Scientist: The target is a dehydrogenase from Vibrio: MSYNAQEQAVIDTVNYYITGVESKKDAKENIEKAFYSSTNLHSVGADGTLEFLPRDALVQYVTGDMPETIGEILAVEVINDMALVKVRLILKEFDFFDYLTLLKLDSGWKIVSKTFTIIDK

The starting binder is a nanobody, numbered sequentially along its chain: EVQLLESGGGEVQPGGSLRLSCAASGFFFSLKVMSWYRQAPGKQREWVSTIVGPDWTLYAESVKGRFTISRDNAKNTLYLQMSSLRAEDTAVYYCAADTDLRALPFPWKESSFDYWGQGTLVTVKP

Here is the predicted structure of the unmutated complex.
């Protein structure tokens, strides 16, 4: 199934994130193209509480010897100036699953929220 | 019973090197996330480094380029190779571990880890 122009524009933004994770080169620049500057990444912590990472901490993880990772877009939904994208990051021993929400700003589509979980293989 | 036991601490001159070990015993769980913490006299315990699985490593800014974390899954042992040691690295070093991957994103948060060793003292002489 092909993507329409708005879906493709959203995919292009998310692909900066995936490229940053997969290649590790220029990770900061790619993550900044994908994520709005104040975006937090949220998950359930090991103690069962809500935890968060600021966007810039994600750069540190990507550059911290992250193993070979393959990114996969699982779903894209666009409603007007809002989008939801599901991403799977595939690693050898586990996967990350992301729900990303995006807004179309005057500067283009930006990820404004990431909620994620980690699944053991 | 689950046990983490650190060893390898001691005295060293500035610029010197030490290798810390943390032996994990207990056959009830797979250790997914393992970390080193340290506590200098009179200070709060601080995160040093984390390894996820065999080779995904993360480091506190203060130790990047000087410390290397690694593990040997066959021996259930965690290592910290420390080099270019400075006086400010003087501390008791603790091994921490968890079986829950939710600890991964938050290695600086002590509450992410359920299992802790008793510590090994590293002293870098003035």

Colleague: All structures and outcomes here are computed predictions, with no experimental confirmation.

Scientist: Suppose the binder gets tryptophan in place of Thr57. What happens to binding?

Colleague: Predicted binding decreases sharply. Thr57, in CDR2, hydrogen-bonds to the target's Asp65, and the mutant has no reliable pose. The large ring may not fit there.

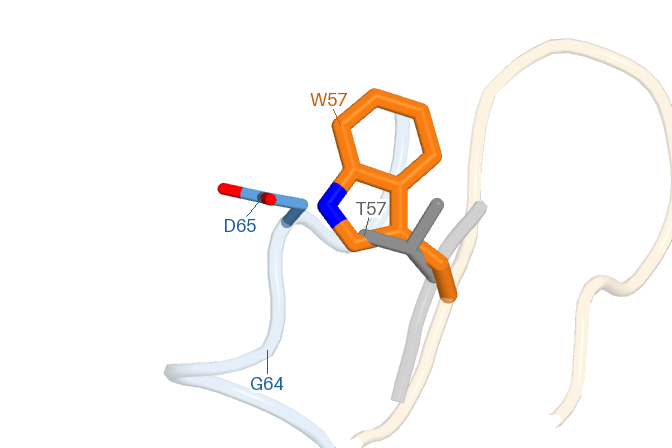
Tryptophan (orange) in place of Thr57 (gray), laid onto the earlier pose, with target Gly64 and Asp65 (blue). The close-ups each come from a single predicted structure, whose polar contacts are dashed; the text follows the consensus of the predictions, so the two can differ.

Scientist: Does binding get worse or better with alanine in place of Leu58?

Colleague: Much worse, the prediction says. This CDR2 leucine rests against the target's Tyr61. Alanine is probably too short to reach that ring, and the binder's placement becomes uncertain.

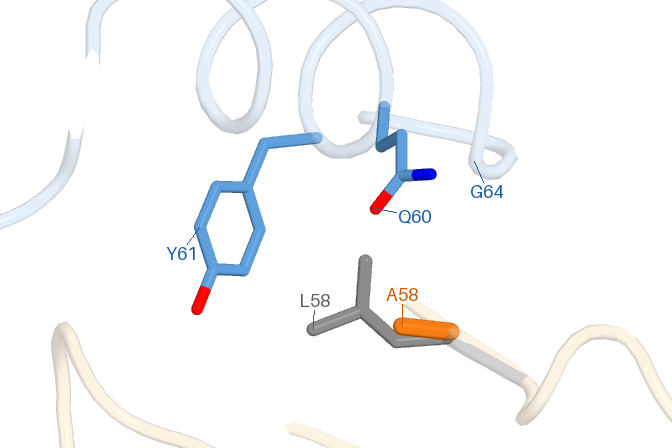
Alanine in place of Leu58, laid onto the earlier pose, with target Gln60, Tyr61 and Gly64.

Scientist: Describe how the mutant with glutamate in place of Leu104 binds.

Colleague: It is predicted to bind far more weakly than the best design so far. Leu104, in CDR3, lies against the target's Phe96 and Ile118. No dependable pose emerges, plausibly because burying a charge on that hydrophobic patch is costly.

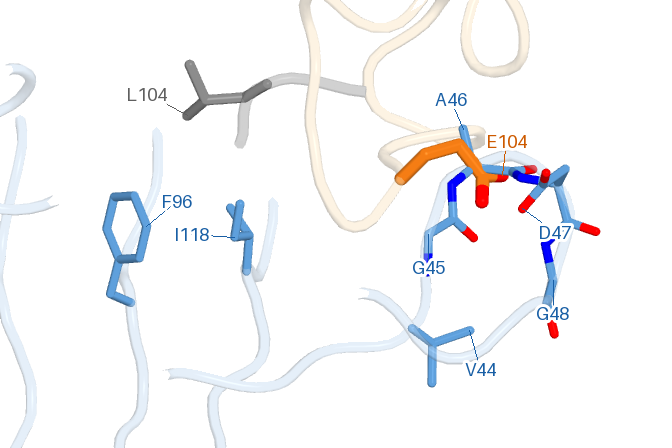
Glutamate in place of Leu104, laid onto the earlier pose, with target residues including Asp47, Phe96 and Ile118.

Scientist: Assess whether arginine in place of Lys32 gains or loses affinity.

Colleague: It is expected to lose a great deal. Lys32, in CDR1, forms a salt bridge with the target's Asp120. Arginine keeps the charge, so its size or shape may matter, but there is no trustworthy pose to explain the loss.

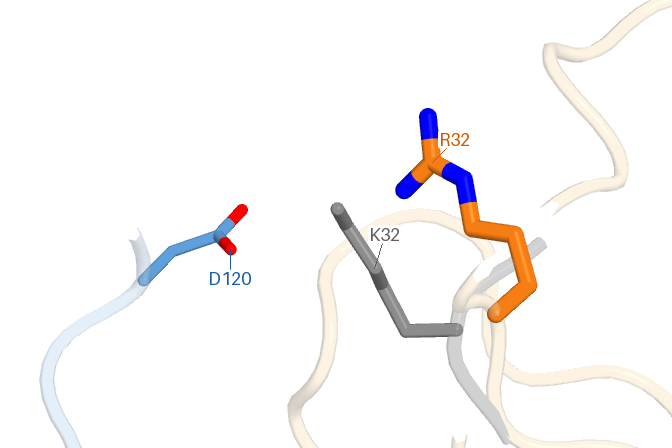
Arginine in place of Lys32, laid onto the earlier pose, with target Asp120.

Scientist: Is tyrosine in place of Val52 likely to strengthen binding?

Colleague: No, predicted binding weakens greatly. Val52, in CDR2, sits against the target's Phe94. The mutant cannot be placed with confidence, perhaps because tyrosine crowds a space suited to valine.

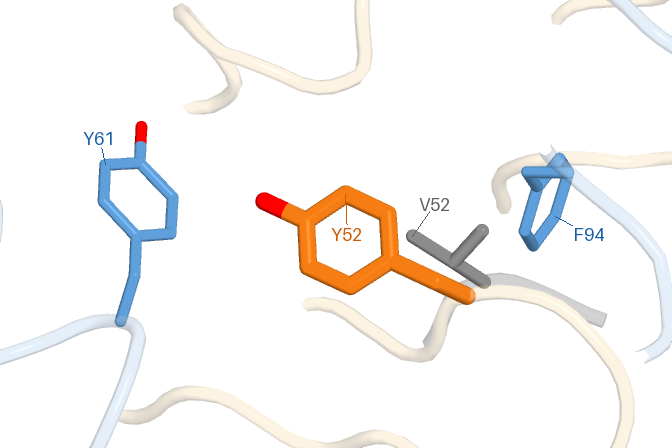
Tyrosine in place of Val52, with target Tyr61 and Phe94.

Scientist: What happens with isoleucine in place of Thr57 and tyrosine in place of Trp108?

Colleague: Modelled binding decreases. Isoleucine lacks threonine's hydroxyl and loses the hydrogen bond to the target's Asp65. In CDR3, Trp108 covers target Leu53 and Tyr61, whereas tyrosine only grazes Leu53, Ala57 and Gln60. The binder's Arg102 also leaves target Val44, and its Ser111 loses a hydrogen bond to target Asp47. Neither mutation can be blamed alone.

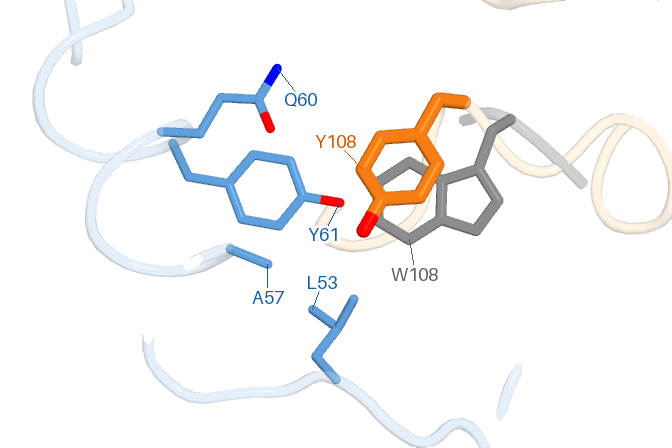
Tyrosine in place of Trp108, with target Leu53, Ala57, Gln60 and Tyr61.

Scientist: Is binding worse or better with tyrosine in place of Leu101?

Colleague: Most likely neither, by the prediction, so leucine stays. This CDR3 residue contacts the target's Phe94, Ile118 and Asp120. Tyrosine trades Ile118 for packing and a hydrogen bond with target Glu93. Contacts elsewhere come and go too, and the changes may cancel.

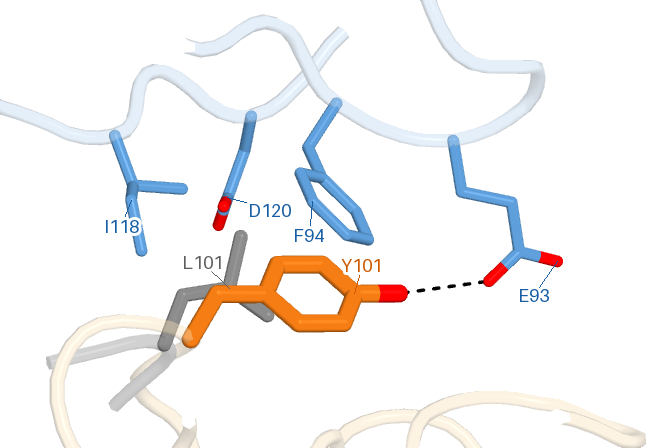
Tyrosine in place of Leu101, with target Glu93, Phe94, Ile118 and Asp120.

Scientist: How does the mutant with tyrosine in place of Leu58 and glutamine in place of Phe106 compare?

Colleague: Its computed binding is far weaker. Leu58 meets the target's Tyr61, while Phe106, in CDR3, lies across target Gly45, Glu51, Phe52 and Leu53. Added bulk at one site or a missing ring at the other could be responsible, but the pose is too uncertain to say.

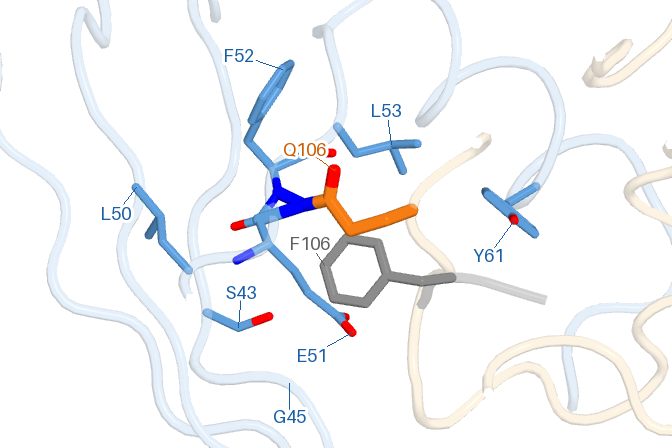
Glutamine in place of Phe106, with target residues including Gly45, Glu51, Phe52 and Leu53.

Scientist: Assess valine in place of Trp56 together with arginine in place of Lys109.

Colleague: A large loss of affinity is predicted. Trp56, in CDR2, nestles among the target's Met66, Pro67, Leu91, Phe94 and Phe96. Lys109, in CDR3, forms salt bridges with target Asp47 and Glu51. Valine probably cannot fill the tryptophan's space, though with paired mutations and no reliable pose, the cause stays open.

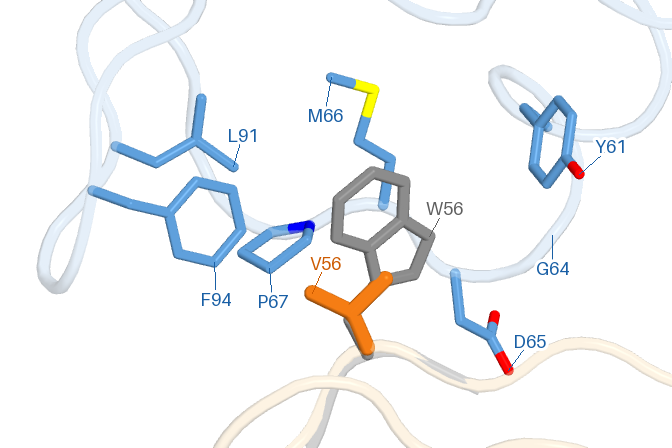
Valine in place of Trp56, laid onto the earlier pose, with target residues including Met66, Pro67, Leu91 and Phe94.

Scientist: Are isoleucine in place of Arg102 and tyrosine in place of Phe106 likely to strengthen binding?

Colleague: No, together they are expected to weaken it greatly. Arg102, in CDR3, runs along the target's Val44, Gly45 and Ala46, beside the patch under the binder's Phe106. The mutant finds no convincing pose, so contacts cannot show which mutation is responsible.

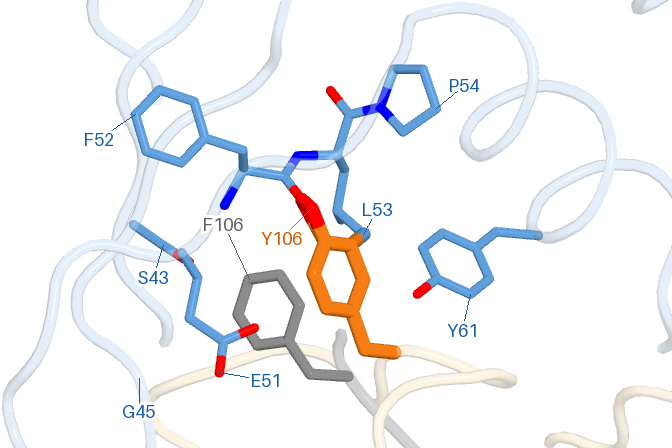
Tyrosine in place of Phe106, with target residues including Ser43, Gly45, Glu51, Phe52 and Leu53.

Scientist: Suppose the only mutation is arginine in place of Trp56. What happens?

Colleague: Predicted binding falls steeply, and the pose becomes unreliable. The target's hydrophobic cluster around Met66, Phe94 and Phe96 presumably suits a broad aromatic ring much better than a flexible, charged chain.

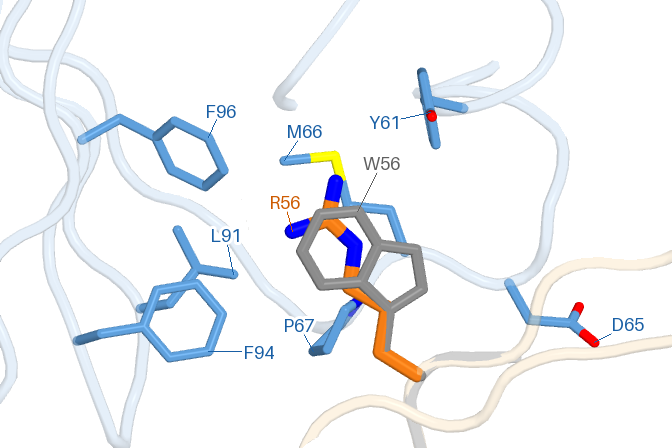
Arginine in place of Trp56, laid onto the earlier pose, with target residues including Met66, Phe94 and Phe96.

Scientist: Does binding get worse or better with threonine in place of Asp98?

Colleague: Better, by the prediction, and this becomes the best design so far. Asp98, in CDR3, only brushes the target's Ala46, and threonine makes no lasting contact, so contacts don't explain the gain. An effect on the loop's shape or charge is possible.

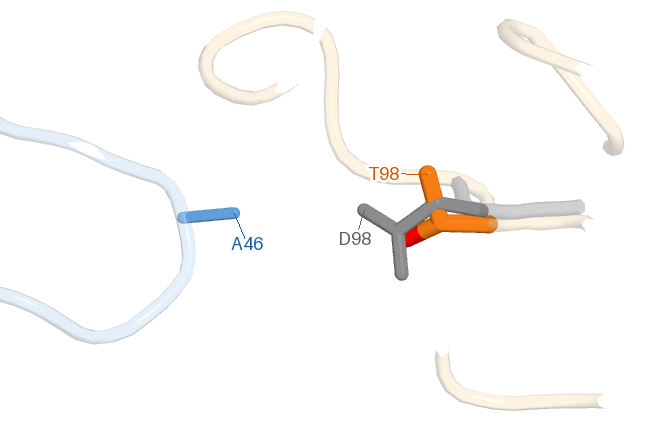
Threonine in place of Asp98, with target Ala46.

Scientist: With Thr98 carried forward, describe the effect of asparagine in place of Trp56.

Colleague: Modelled binding is far weaker. Here tryptophan contacts the target's Asp65, Met66, Pro67, Phe94 and Phe96, while asparagine keeps only Pro67 and Phe94. The binder's Tyr59 gains contact with target Asp65, but hydrogen bonds vanish between binder Thr57 and that aspartate, and between the binder's Pro105 backbone and target Tyr61. The large ring seems to help seat both loops.

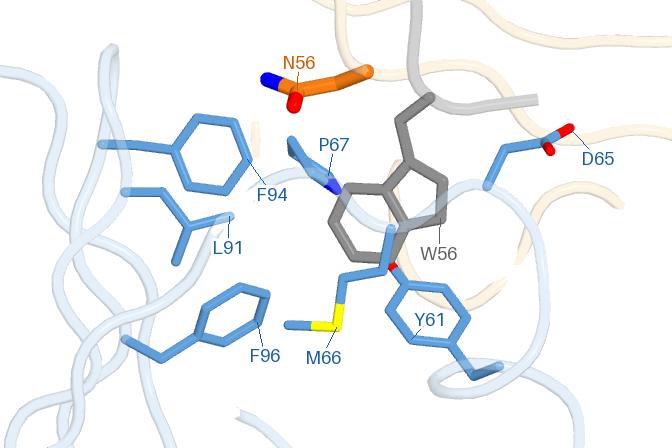
Asparagine in place of Trp56, with target residues including Asp65, Met66, Pro67, Phe94 and Phe96.

Scientist: Would serine in place of Lys32 gain or lose affinity?

Colleague: It is expected to lose affinity. The salt bridge to the target's Asp120 disappears, and nothing steady replaces it. Since arginine also fares poorly, the site appears to favor lysine's shape as well as its charge.

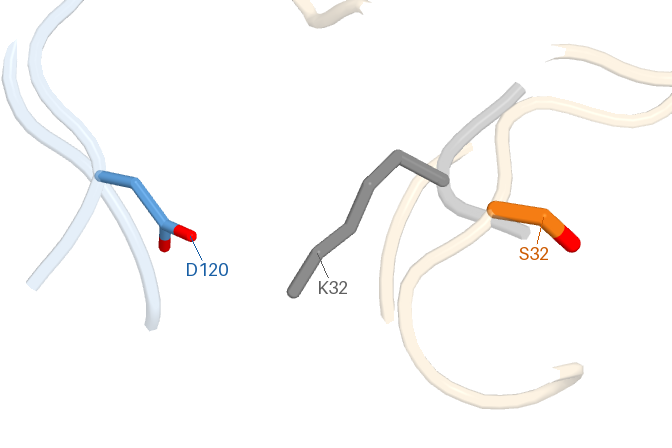
Serine in place of Lys32, with target Asp120.

Scientist: Is glutamine in place of Arg102 likely to strengthen binding?

Colleague: No, it is predicted to weaken it. Glutamine still touches the target's Gly45 and Ala46, but loses Val44 and the hydrogen bond that arginine makes to the Ala46 backbone in this design. Arginine's longer reach probably matters.

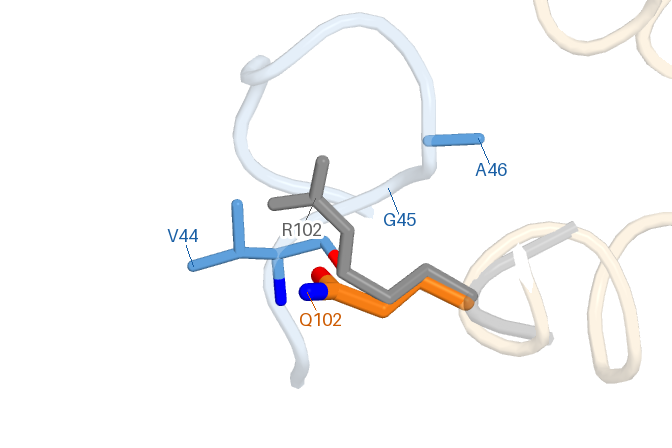
Glutamine in place of Arg102, with target Val44, Gly45 and Ala46.

Scientist: What happens with leucine in place of Met34 and glutamate in place of Pro54?

Colleague: Computed binding increases, and both are carried forward. Neither residue at CDR1 position 34 steadily contacts the target. In CDR2, Pro54 hardly reaches the target's Glu93, whereas glutamate packs against it and adds a backbone hydrogen bond. That may outweigh having the binder's Glu54 and Asp55 near a like charge, but neither mutation can take the credit alone.

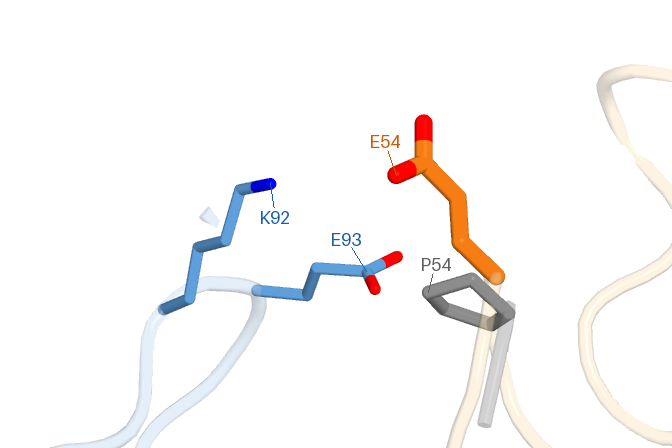
Glutamate in place of Pro54, with target Lys92 and Glu93.

Scientist: Is binding worse or better with glycine in place of Asp55 and lysine in place of Thr57?

Colleague: Predicted binding is about the same, so neither is kept. Glycine removes a negative charge near the target's Glu93, while lysine gives up the hydrogen bond to target Asp65 and only skims it. Reduced repulsion may offset the lost bond.

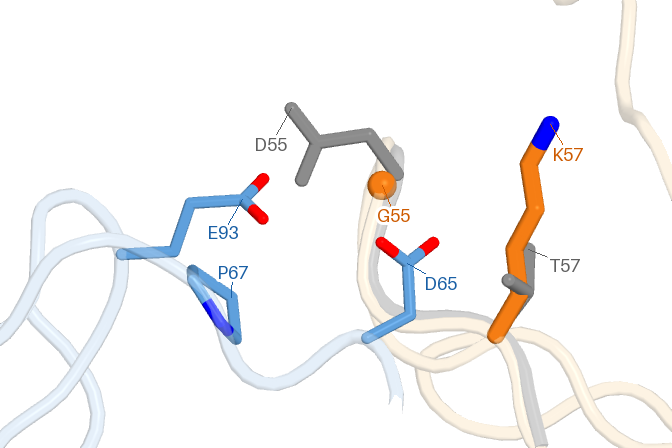
Glycine in place of Asp55 and lysine in place of Thr57, with target Asp65, Pro67 and Glu93.

Scientist: Describe how tyrosine in place of Phe106, on its own, compares with the best design so far.

Colleague: The mutant is predicted to bind more tightly, and it is kept. The ring still lies on the target's Glu51, Phe52 and Leu53, and a new hydrogen bond, presumably from the hydroxyl, reaches target Ser43. This suggests that isoleucine at binder position 102 drives the earlier pair's loss, although the surrounding design differs.

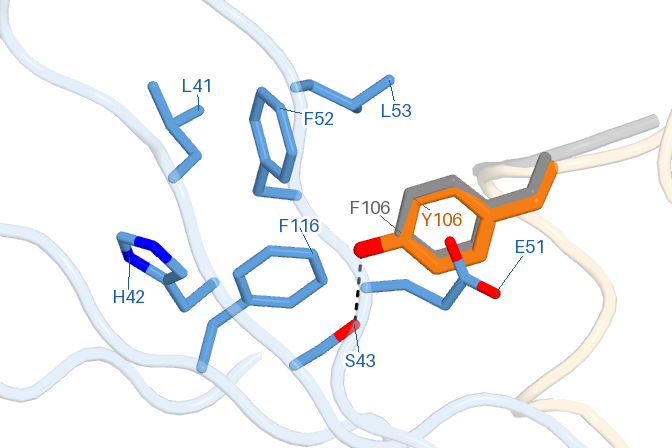
Tyrosine in place of Phe106, with target residues including Ser43, Glu51, Phe52 and Leu53.

Scientist: Which design is best overall?

Colleague: The one carrying Leu34, Glu54, Thr98 and Tyr106, which has a confidently modelled interface and far better predicted binding than the start: EVQLLESGGGEVQPGGSLRLSCAASGFFFSLKVLSWYRQAPGKQREWVSTIVGEDWTLYAESVKGRFTISRDNAKNTLYLQMSSLRAEDTAVYYCAATTDLRALPYPWKESSFDYWGQGTLVTVKP

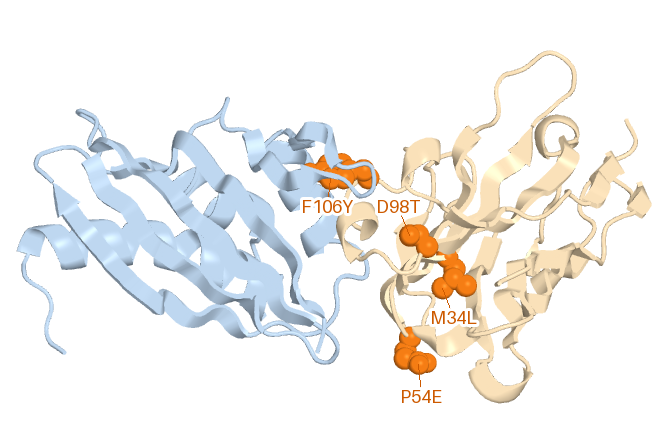
The final complex, with the target pale blue, the binder pale orange and side chains that differ from the start as orange spheres.

Scientist: What does this target want from a binder?

Colleague: The predictions favor a closely fitted hydrophobic core. The binder's Trp56 fills the target cluster around Met66 and Phe96, compact Val52 meets target Phe94, Leu58 meets target Tyr61, and Leu104 covers target Phe96 and Ile118. Binder position 106 favors an aromatic ring with a hydroxyl, while 101 accepts leucine or tyrosine.

Around that core, they favor lysine at 32 facing target Asp120 and arginine at 102 along target Val44 to Ala46. The binder's Thr57, Pro105, Trp108, Lys109 and Ser111 also keep contacts, though their separate contributions are less clear. Thr98 is favored for reasons the contacts leave open, and Leu34 and Glu54 are supported only as a pair.

The predictions argue against smaller polar or charged replacements for Trp56, a negative charge at 104, bulky rings at 52 or 57, and shortening residues 32, 58 or 102. Even arginine in place of Lys32, which preserves the charge, is disfavored.